# Antibody Fv variants against the transcriptional regulator YneJ

Target, YneJ from Enterobacteriaceae (possibly a single domain): MDLTQLEMFNAVAEAGSITQAAAIVHRVPSNLTTRLRQLETELGVDLFIRENQRLRLSPAGHNFLRYSQQFSR

Starting Fv (heavy and light chain residues prefixed H: and L:, numbered sequentially along each chain): VH: QLQLQESGPGLVKPSETLTLTCTVSGGSISRLFVRWVWIRQPPGKGLEWIGHILLGIFINYNPSLKSRVTVSVDTSKNQFSLKLNSVAATDTALYYCARTDLFSEYRTIDIWGQGTLVTVSS VL: QSALTQPASVSGSPGQSITISCTGTSSDIGDYNSVSWYQQHPGKAPELMIYKDSNRPSGVSDRFSGSKSGNTASLTISGLQAEDEADYYCSSDARDYGYVFGGGTKLTVL

Structure prediction before any mutation:
């Protein structure tokens, strides 16, 4: 886990969209998908839930967001 | 340096509850993005992950043990604990506590306790 | 939970090289999983030898090297020494299950 993954996570959590978050952090969407998948694998838990092709934070995702925002500052 | 030390009973009777404690020294158990882990090794056999806690975020358990196991943290004592209910002879093992720092370069288990042998016998 | 497959034992003579394999499913060992290797001497806790497939922690001899290709990871020990006689375990970060370990390999130095 690194600061870049935390920034990508924060952007996706705020935007609710991989495509919009990728634009915010100046990356391609496939790079965000790969890096966030790596983050969830390292954590052993999903941070996002896909419902009707929309991203929402899981319960662990809400908990992680608090610390990710604090640490990224 | 960060050190981990397991403590608890060496002998537990069948059907009772096993409780083990891991004392963390040389660092804080409240450090962000650190996973506190329990692993066991039956005599002459391999390593089995029991469960772990990422404090404040998530607790995860081995599905084969999930119905009987609880992991908890006492931050005031700088300790984390394992509770295993309804033990049987197959729970006889060397029990390790361990650590993964998810923000370190290693991002895997890099620090192990010495291990404590627990025998389940009548 | 899926076990990683390792040979039960390997042997070599001092000064030789040996390789220990670790094979899993694509979900246990693949492009997104990091493989670690641990050395365990009798009566001792495991010690990290390789992380992220091929990296050595500080203090680990460069005689130890790791690699990964497809769904198989390998630990190679060159210049085999008597002190290398131990049990060796591979491990991966299995998604949704935490850690998965191989069954272990006993290395005998002849």
């Amino acid at each position: 886990m690194d600061l870049t993954q935390l920034e990508m996570f924060n952007a996706v959590a705020e935007a609710g969209s991989i495509t919009q978050a990728a634009a915010i952090v100046h990356r391609v969407p496939s790079n965000l998908t790969t890096r966030l998948r790596q983050l969830e694998t390292e954590l052993g838990v999903d941070l996002f839930i896909r419902e009707n092709q929309r991203l929402r934070l899981s319960p662990a995702g809400h908990n992680f967001l608090r610390y990710s925002q604090q640490f990224s500052r | 340096q960060l050190q981990l030390q397991e403590s608890g009973p060496g002998l537990v009777k069948p059907s009772e509850t096993l409780t083990l404690t891991c004392t963390v020294s040389g660092g804080s158990i409240s450090r962000l993005f650190v996973r506190w882990v329990w692993i066991r090794q039956p005599p002459g056999k391999g390593l089995e992950w029991i469960g772990h806690i990422l404090l404040g975020i998530f607790i995860n358990y081995n599905p084969s043990l999930k119905s009987r196991v609880t992991v908890s943290v006492d931050t005031s004592k700088n300790q984390f604990s394992l509770k295993l209910n309804s033990v049987a002879a197959t729970d006889t093992a060397l029990y390790y506590c361990a650590r993964t720092d998810l923000f370190s370069e290693y991002r895997t288990i890099d620090i192990w306790g010495q291990g404590t042998l627990v025998t389940v016998s009548s | 939970q899926s076990a990683l497959t390792q040979p039960a034992s390997v042997s070599g003579s001092p000064g030789q090289s040996i390789t220990i394999s670790c094979t899993g499913t694509s979900s246990d060992i693949g492009d997104y999983n990091s493989v670690s290797w641990y050395q365990q001497h009798p009566g001792k806790a495991p010690e990290l030898m390789i992380y992220k497939d091929s990296n050595r922690p500080s203090g680990v001899s460069d005689r130890f090297s790791g690699s990964k290709s497809g769904n198989t990871a390998s630990l190679t020990i060159s210049g085999l020494q008597a002190e290398d006689e131990a049990d060796y375990y591979c491990s991966s970060d299995a998604r949704d299950y935490g850690y998965v370990f191989g069954g272990g390999t006993k290395l005998t130095v002849l």

All structures and effects on binding are computed estimates, not measurements.

## Step 1: H:L102Y

In simulations of the complex, the H:L102Y variant was predicted to bind less favorably than the starting design and was dropped. H:Leu102, in CDR-H3, had formed a backbone-to-backbone hydrogen bond with target Met1. The variant could not be placed reliably, so crowding by the larger ring remained only a possibility.

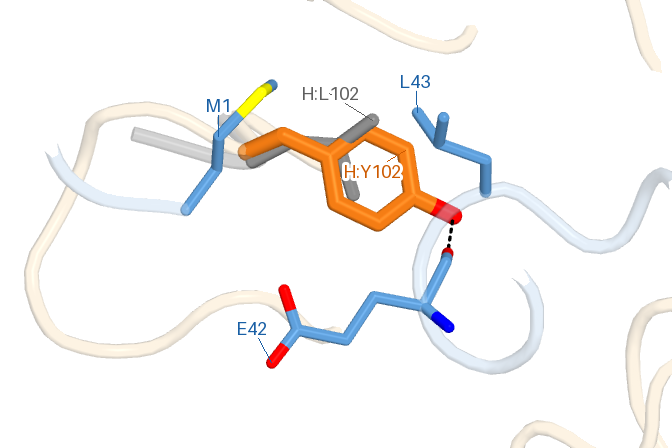
H:L102Y beside target Met1, Glu42 and Leu43, with the old side chain gray, the new one orange and target residues blue. Throughout, dashed lines are the polar contacts of just the one model drawn; the discussion ignores those that don't recur across predictions.

## Step 2: H:F33I

H:F33I was expected to leave the Fv binding less tightly, and was discarded. In CDR-H1, H:Phe33 had rested against target Met1, Phe64, Tyr67 and Phe71. No dependable structure emerged with isoleucine, which may be too small to span this largely aromatic patch.

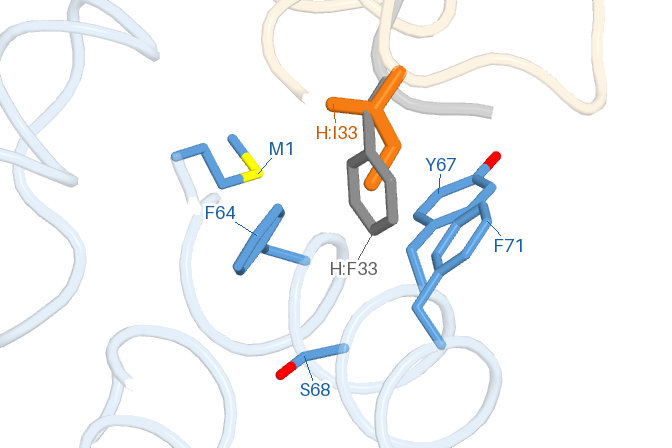
H:F33I with target Met1, Phe64, Tyr67, Ser68 and Phe71.

## Step 3: H:R35K/H:L54I

Adding H:R35K/H:L54I was predicted to tighten binding, and this variant became the running best. In CDR-H1, H:Lys35 kept arginine's hydrogen bond to the backbone of target Glu42 but exchanged the one to Leu43 for packing. In CDR-H2, H:Ile54 settled against target Leu43, which leucine had only grazed. H:Asn60 gained a hydrogen bond to the backbone of target Gly44. Better burial of target Leu43 may have helped, although the pair did not separate the two contributions.

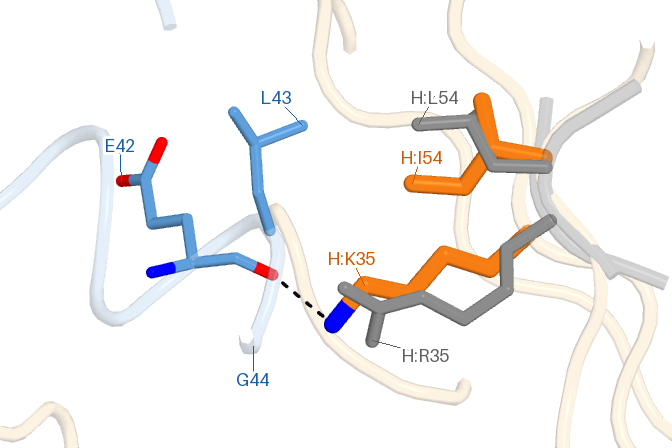
H:R35K/H:L54I with target Glu42, Leu43 and Gly44.

## Step 4: H:I57S

The computed effect of H:I57S was strongly unfavorable, and the running best stood. H:Ile57, in CDR-H2, had packed against target Phe64 and Tyr67 while its backbone hydrogen-bonded to Asn63. The variant's binding geometry was uncertain, but a small polar serine would presumably cover those rings poorly.

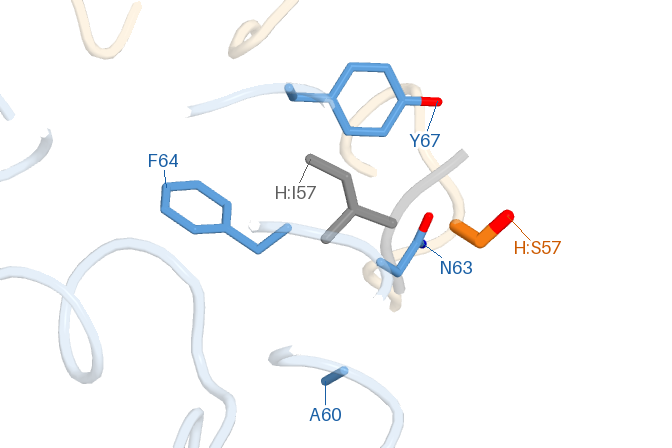
H:I57S with target Ala60, Asn63, Phe64 and Tyr67.

## Step 5: H:F33M

Against the running best, H:F33M was predicted to bind worse and was not kept. Methionine retained phenylalanine's contacts with target Met1, Phe64 and Tyr67 but lost Phe71, while H:Phe103 lost target Asp2, Leu3 and Leu6. Together with the isoleucine variant, this suggested that the site needs a ring's shape as well as hydrophobicity.

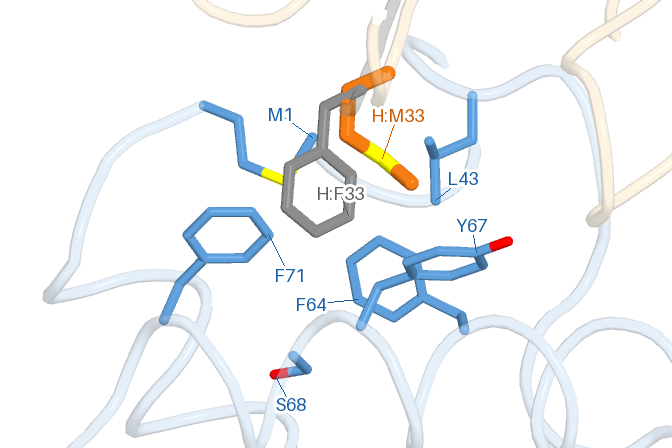
H:F33M with target Met1, Phe64, Tyr67 and Phe71.

## Step 6: H:F103Q

With H:F103Q, binding was expected to be little changed, so the running best stood. In CDR-H3, H:Phe103 had touched target Met1, Asp2, Leu3, Leu6 and Phe71; glutamine reached only Phe71. Either the N-terminal packing mattered little, or a new hydrogen bond from H:Arg107 to target Gln5 offset its loss.

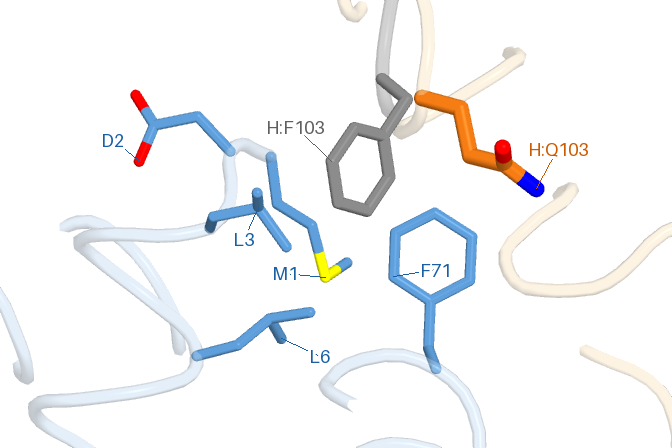
H:F103Q with target Met1, Asp2, Leu3, Leu6 and Phe71.

## Step 7: H:F103W/H:R107Y

In simulations, H:F103W/H:R107Y was predicted to bind about as favorably as the running best and was not adopted. H:Trp103 preserved most of phenylalanine's packing. Also in CDR-H3, H:Tyr107 lay against target Glu42, giving up arginine's Met1 contact and salt bridges to Asp2 and Glu42. New packing of H:Leu32 on target Phe71 and H:Ile57 on target Asn63 may have compensated.

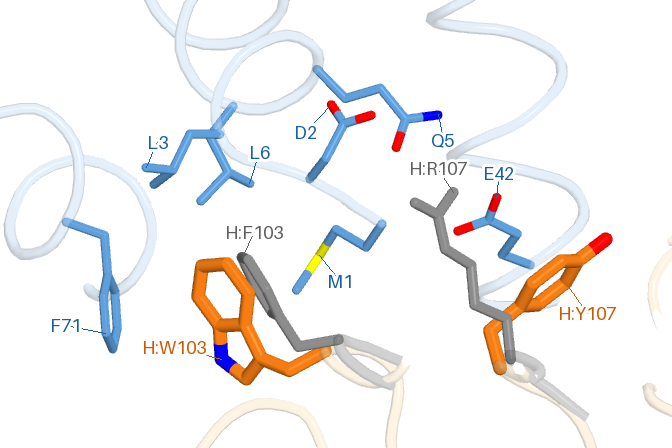
H:F103W/H:R107Y with target Met1, Asp2, Leu3, Leu6, Glu42 and Phe71.

## Step 8: H:I54W

H:I54W was predicted to leave the Fv binding far less tightly, and was discarded. H:Ile54 had fitted against target Leu43, whereas tryptophan yielded no trustworthy complex. The bulky indole plausibly exceeded the space available there.

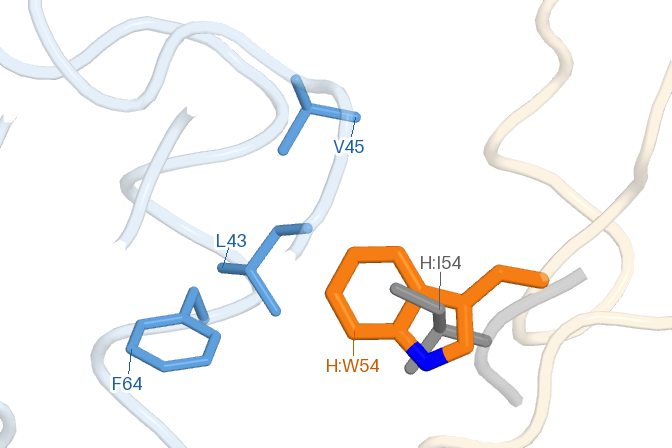
H:I54W with target Leu43, Val45 and Phe64.

## Step 9: H:F58A

Adding H:F58A was predicted to make binding much tighter, giving a new running best. In CDR-H2, phenylalanine had contacted target Val45 and Ala60; alanine kept only Val45. The backbone hydrogen bond to target Asn63 passed from H:Ile57 to H:Gly56, H:Ile57 packed against that asparagine, and H:Leu32 reached target Phe71. Removing the ring may have let the loop seat better, outweighing the loss of the salt bridge between H:Arg107 and target Glu42.

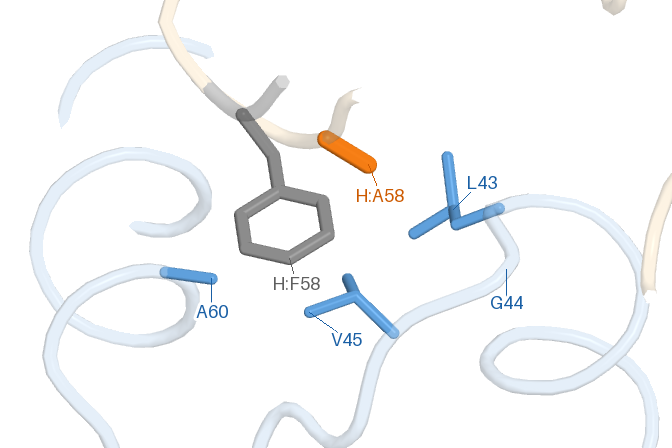
H:F58A with target Leu43, Gly44, Val45 and Ala60.

## Step 10: H:L55I/H:I57V

The modelled effect of H:L55I/H:I57V, both in CDR-H2, was unfavorable, and neither was kept. H:Ile55, like leucine, only brushed target Tyr67. H:Val57 retained target Phe64 and Tyr67 but traded Asn63 for Leu43. Valine may have filled this site less well, though either mutation could have been responsible.

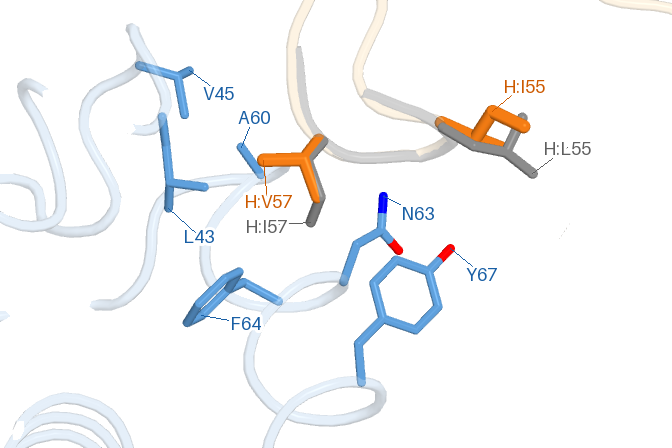
H:L55I/H:I57V with target Leu43, Asn63, Phe64 and Tyr67.

## Step 11: H:I54L

Compared with the running best, the reversion H:I54L was computed to bind worse, so isoleucine stayed. Both isomers contacted target Leu43, but CDR-H3 contacts shifted: H:Leu102 lost packing on target Met1 and H:Phe103 on target Asp2 and Leu3, while H:Arg107 gained a hydrogen bond to target Gln5. This isolated a preference for isoleucine, perhaps reflecting its β-branched shape.

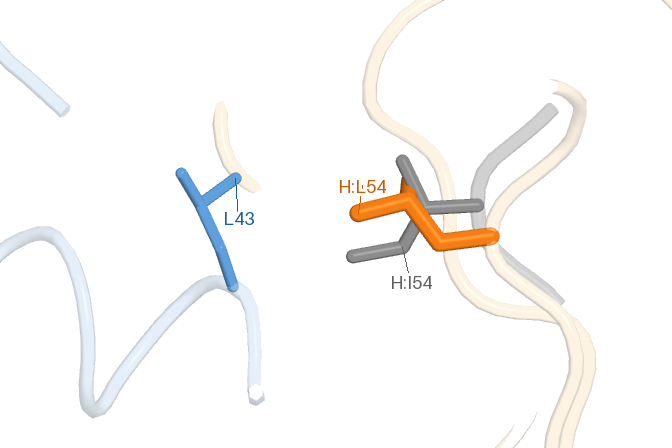
H:I54L with target Leu43.

## Step 12: L:Y97F

With L:Y97F, binding was expected to stay about the same, and tyrosine was retained. In CDR-L3, L:Tyr97 had lain against target Thr41 and Gly44, whereas phenylalanine, lacking the hydroxyl, made no lasting contact. Those contacts apparently contributed little in this background.

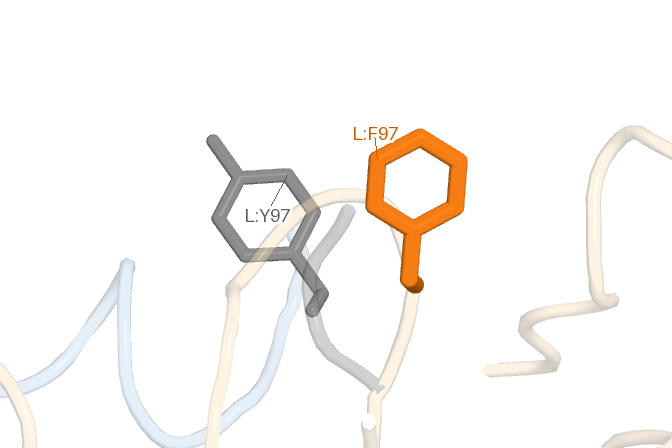
L:Y97F, with the previous binder superimposed on the new pose and no target residue near enough to draw.

## Step 13: H:T100R

In simulations, the H:T100R variant was predicted to bind more favorably, and it became the running best. In CDR-H3, threonine had made no persistent target contact, and arginine only skimmed target Glu42. Elsewhere, H:Lys35 regained target Leu43, the L:Asp31 backbone hydrogen-bonded to target Gln38, and L:Tyr32 met target Thr34, while some CDR-H3 contacts with Met1 lapsed. The benefit may have come from charge attraction or from this wider adjustment.

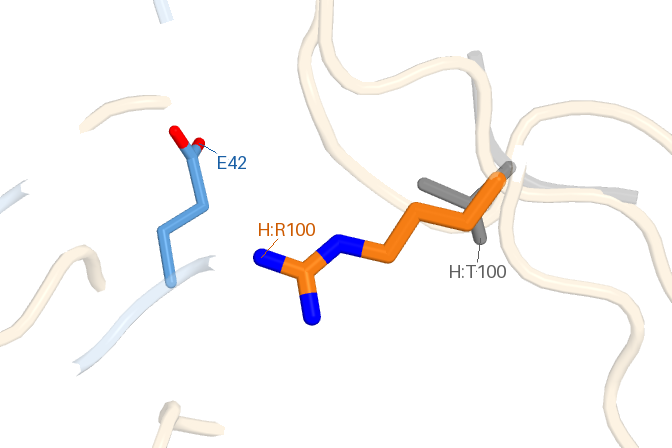
H:T100R with target Glu42.

## Step 14: H:N60G/H:L102T

H:N60G/H:L102T was predicted to leave binding far weaker, and was dropped. In CDR-H2, H:Asn60 had packed against target Gly44 and hydrogen-bonded to its backbone; glycine did neither. H:Thr102 preserved leucine's backbone bond to target Met1 and its packing on Glu42. The contacts pointed toward H:N60G as the cause, without excluding a cost from threonine.

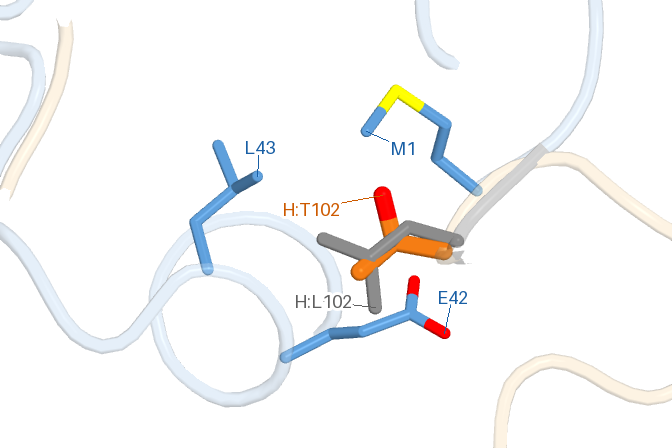
H:L102T with target Met1, Glu42 and Leu43.

## Step 15: H:R107D/L:R95D

Adding H:R107D/L:R95D was expected to make little difference, and the running best stood. H:Asp107 replaced arginine's packing on target Met1 with a hydrogen bond to its backbone, but brought negative charge near target Glu42. In CDR-L3, L:Arg95 had sat near the similarly charged target Arg37, whereas aspartate made no stable contact. One repulsion may have replaced another.

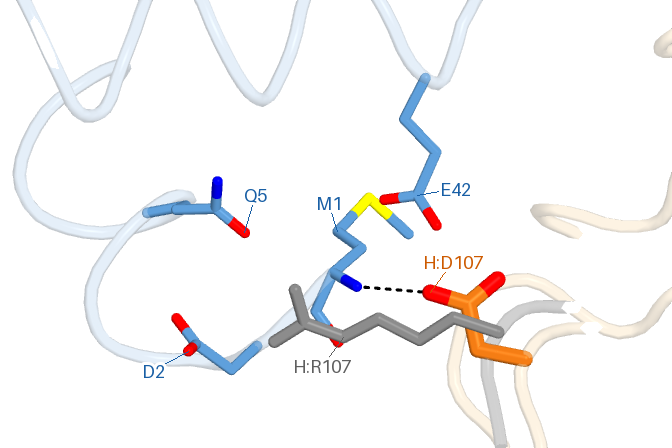
H:R107D with target Met1, Asp2, Gln5 and Glu42.

## Step 16: H:N60L

The predicted effect of H:N60L was unfavorable, so asparagine stayed. Leucine still touched target Gly44 but could not hydrogen-bond to its backbone, and H:Lys35 lost its packing on target Leu43. Since leucine and asparagine are similar in size, the polar amide appeared to be what mattered.

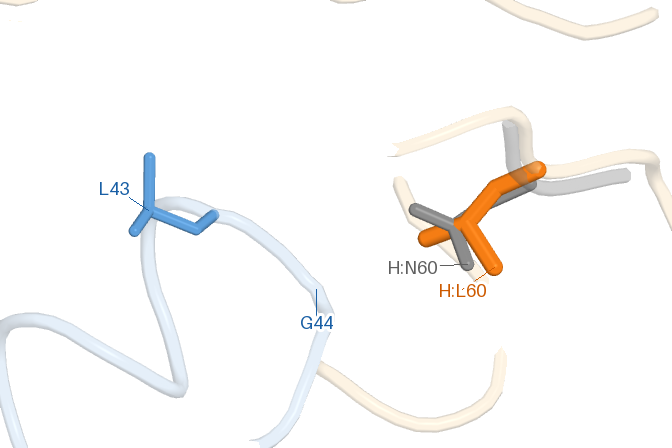
H:N60L with target Leu43 and Gly44.

## Step 17: H:F103V/H:R107N

Against the running best, H:F103V/H:R107N was predicted to bind better and was carried forward. H:Val103 kept target Phe71 but released the N-terminal residues. H:Asn107 hydrogen-bonded to target Glu42, whereas arginine had rested on Met1. H:Phe33 gained target Ser68 and H:Ile57 gained target Leu43, although some contacts lapsed, including the bond from L:Asp31 to target Gln38. Smaller CDR-H3 side chains may have eased packing by neighboring loops, but neither mutation was tested alone.

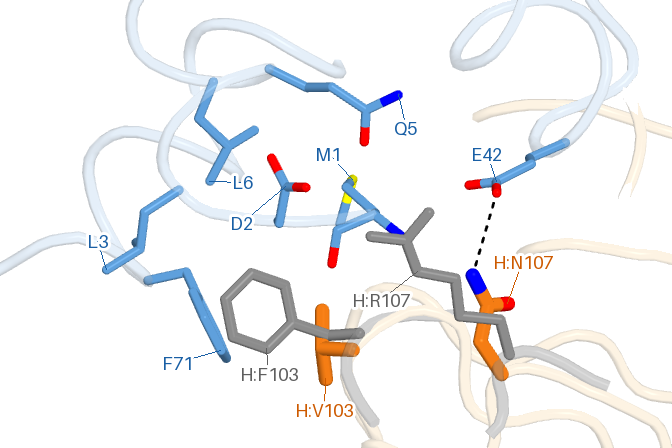
H:F103V/H:R107N with target Met1, Asp2, Leu3, Leu6, Glu42 and Phe71.

## Step 18: H:A58S/H:V103W

With H:A58S/H:V103W, binding was expected to be essentially unchanged, and the pair was not adopted. H:Ser58 kept target Val45 and added a hydrogen bond to the Leu43 backbone. H:Trp103 extended beyond target Phe71 to Met1, Asp2, Leu3 and Leu6. The added contacts did not explain the neutral outcome, though it fitted earlier signs that packing there counted for little.

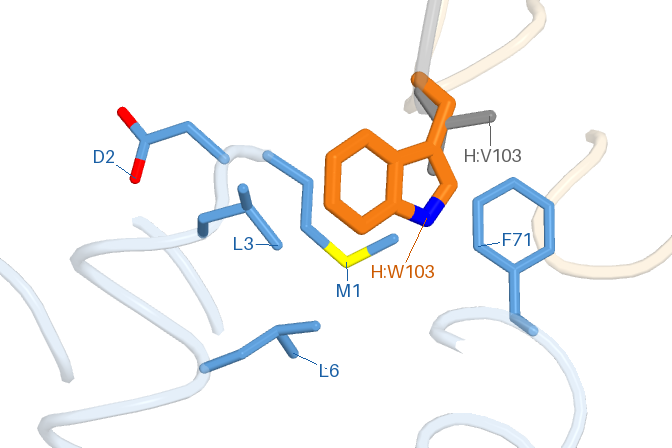
H:V103W with target Met1, Asp2, Leu3, Leu6 and Phe71.

## H:R35K/H:L54I/H:F58A/H:T100R/H:F103V/H:R107N

The best design overall was that of step 17, which also carried the mutations of steps 3, 9 and 13. Its interface was modelled with confidence, and it was predicted to bind far better than the starting Fv.

Final sequence: VH: QLQLQESGPGLVKPSETLTLTCTVSGGSISRLFVKWVWIRQPPGKGLEWIGHIILGIAINYNPSLKSRVTVSVDTSKNQFSLKLNSVAATDTALYYCARRDLVSEYNTIDIWGQGTLVTVSS VL: QSALTQPASVSGSPGQSITISCTGTSSDIGDYNSVSWYQQHPGKAPELMIYKDSNRPSGVSDRFSGSKSGNTASLTISGLQAEDEADYYCSSDARDYGYVFGGGTKLTVL

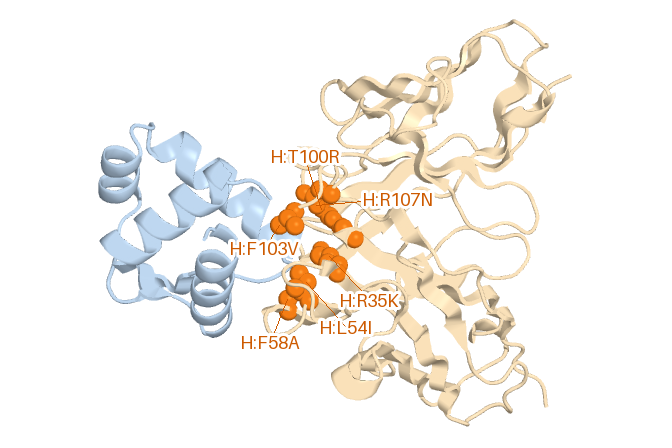
The whole final complex, with the target pale blue, the binder pale orange and side chains differing from the start as orange spheres.

The predictions favored hydrophobic side chains of well-matched shape: aromatic H:Phe33 against target Met1, Phe64, Tyr67 and Phe71, H:Ile57 against target Phe64 and Tyr67, and H:Ile54 against target Leu43. Beside target Val45, the small H:Ala58 was strongly preferred to phenylalanine.

Around this core, the favored design hydrogen-bonded to the target backbone through H:Lys35 at Glu42, the H:Asn60 amide at Gly44, and the H:Leu102 main chain at Met1. The predictions also favored H:Arg100 near target Glu42 and the compact pair H:Val103 and H:Asn107, although those last two positions tolerated varied chemistry, and salt bridges appeared dispensable.

The predictions argued against replacing H:Phe33 with a nonaromatic residue, putting a small polar residue in place of H:Ile57, removing the H:Asn60 amide, or placing bulky rings at heavy-chain positions 54, 58 or 102.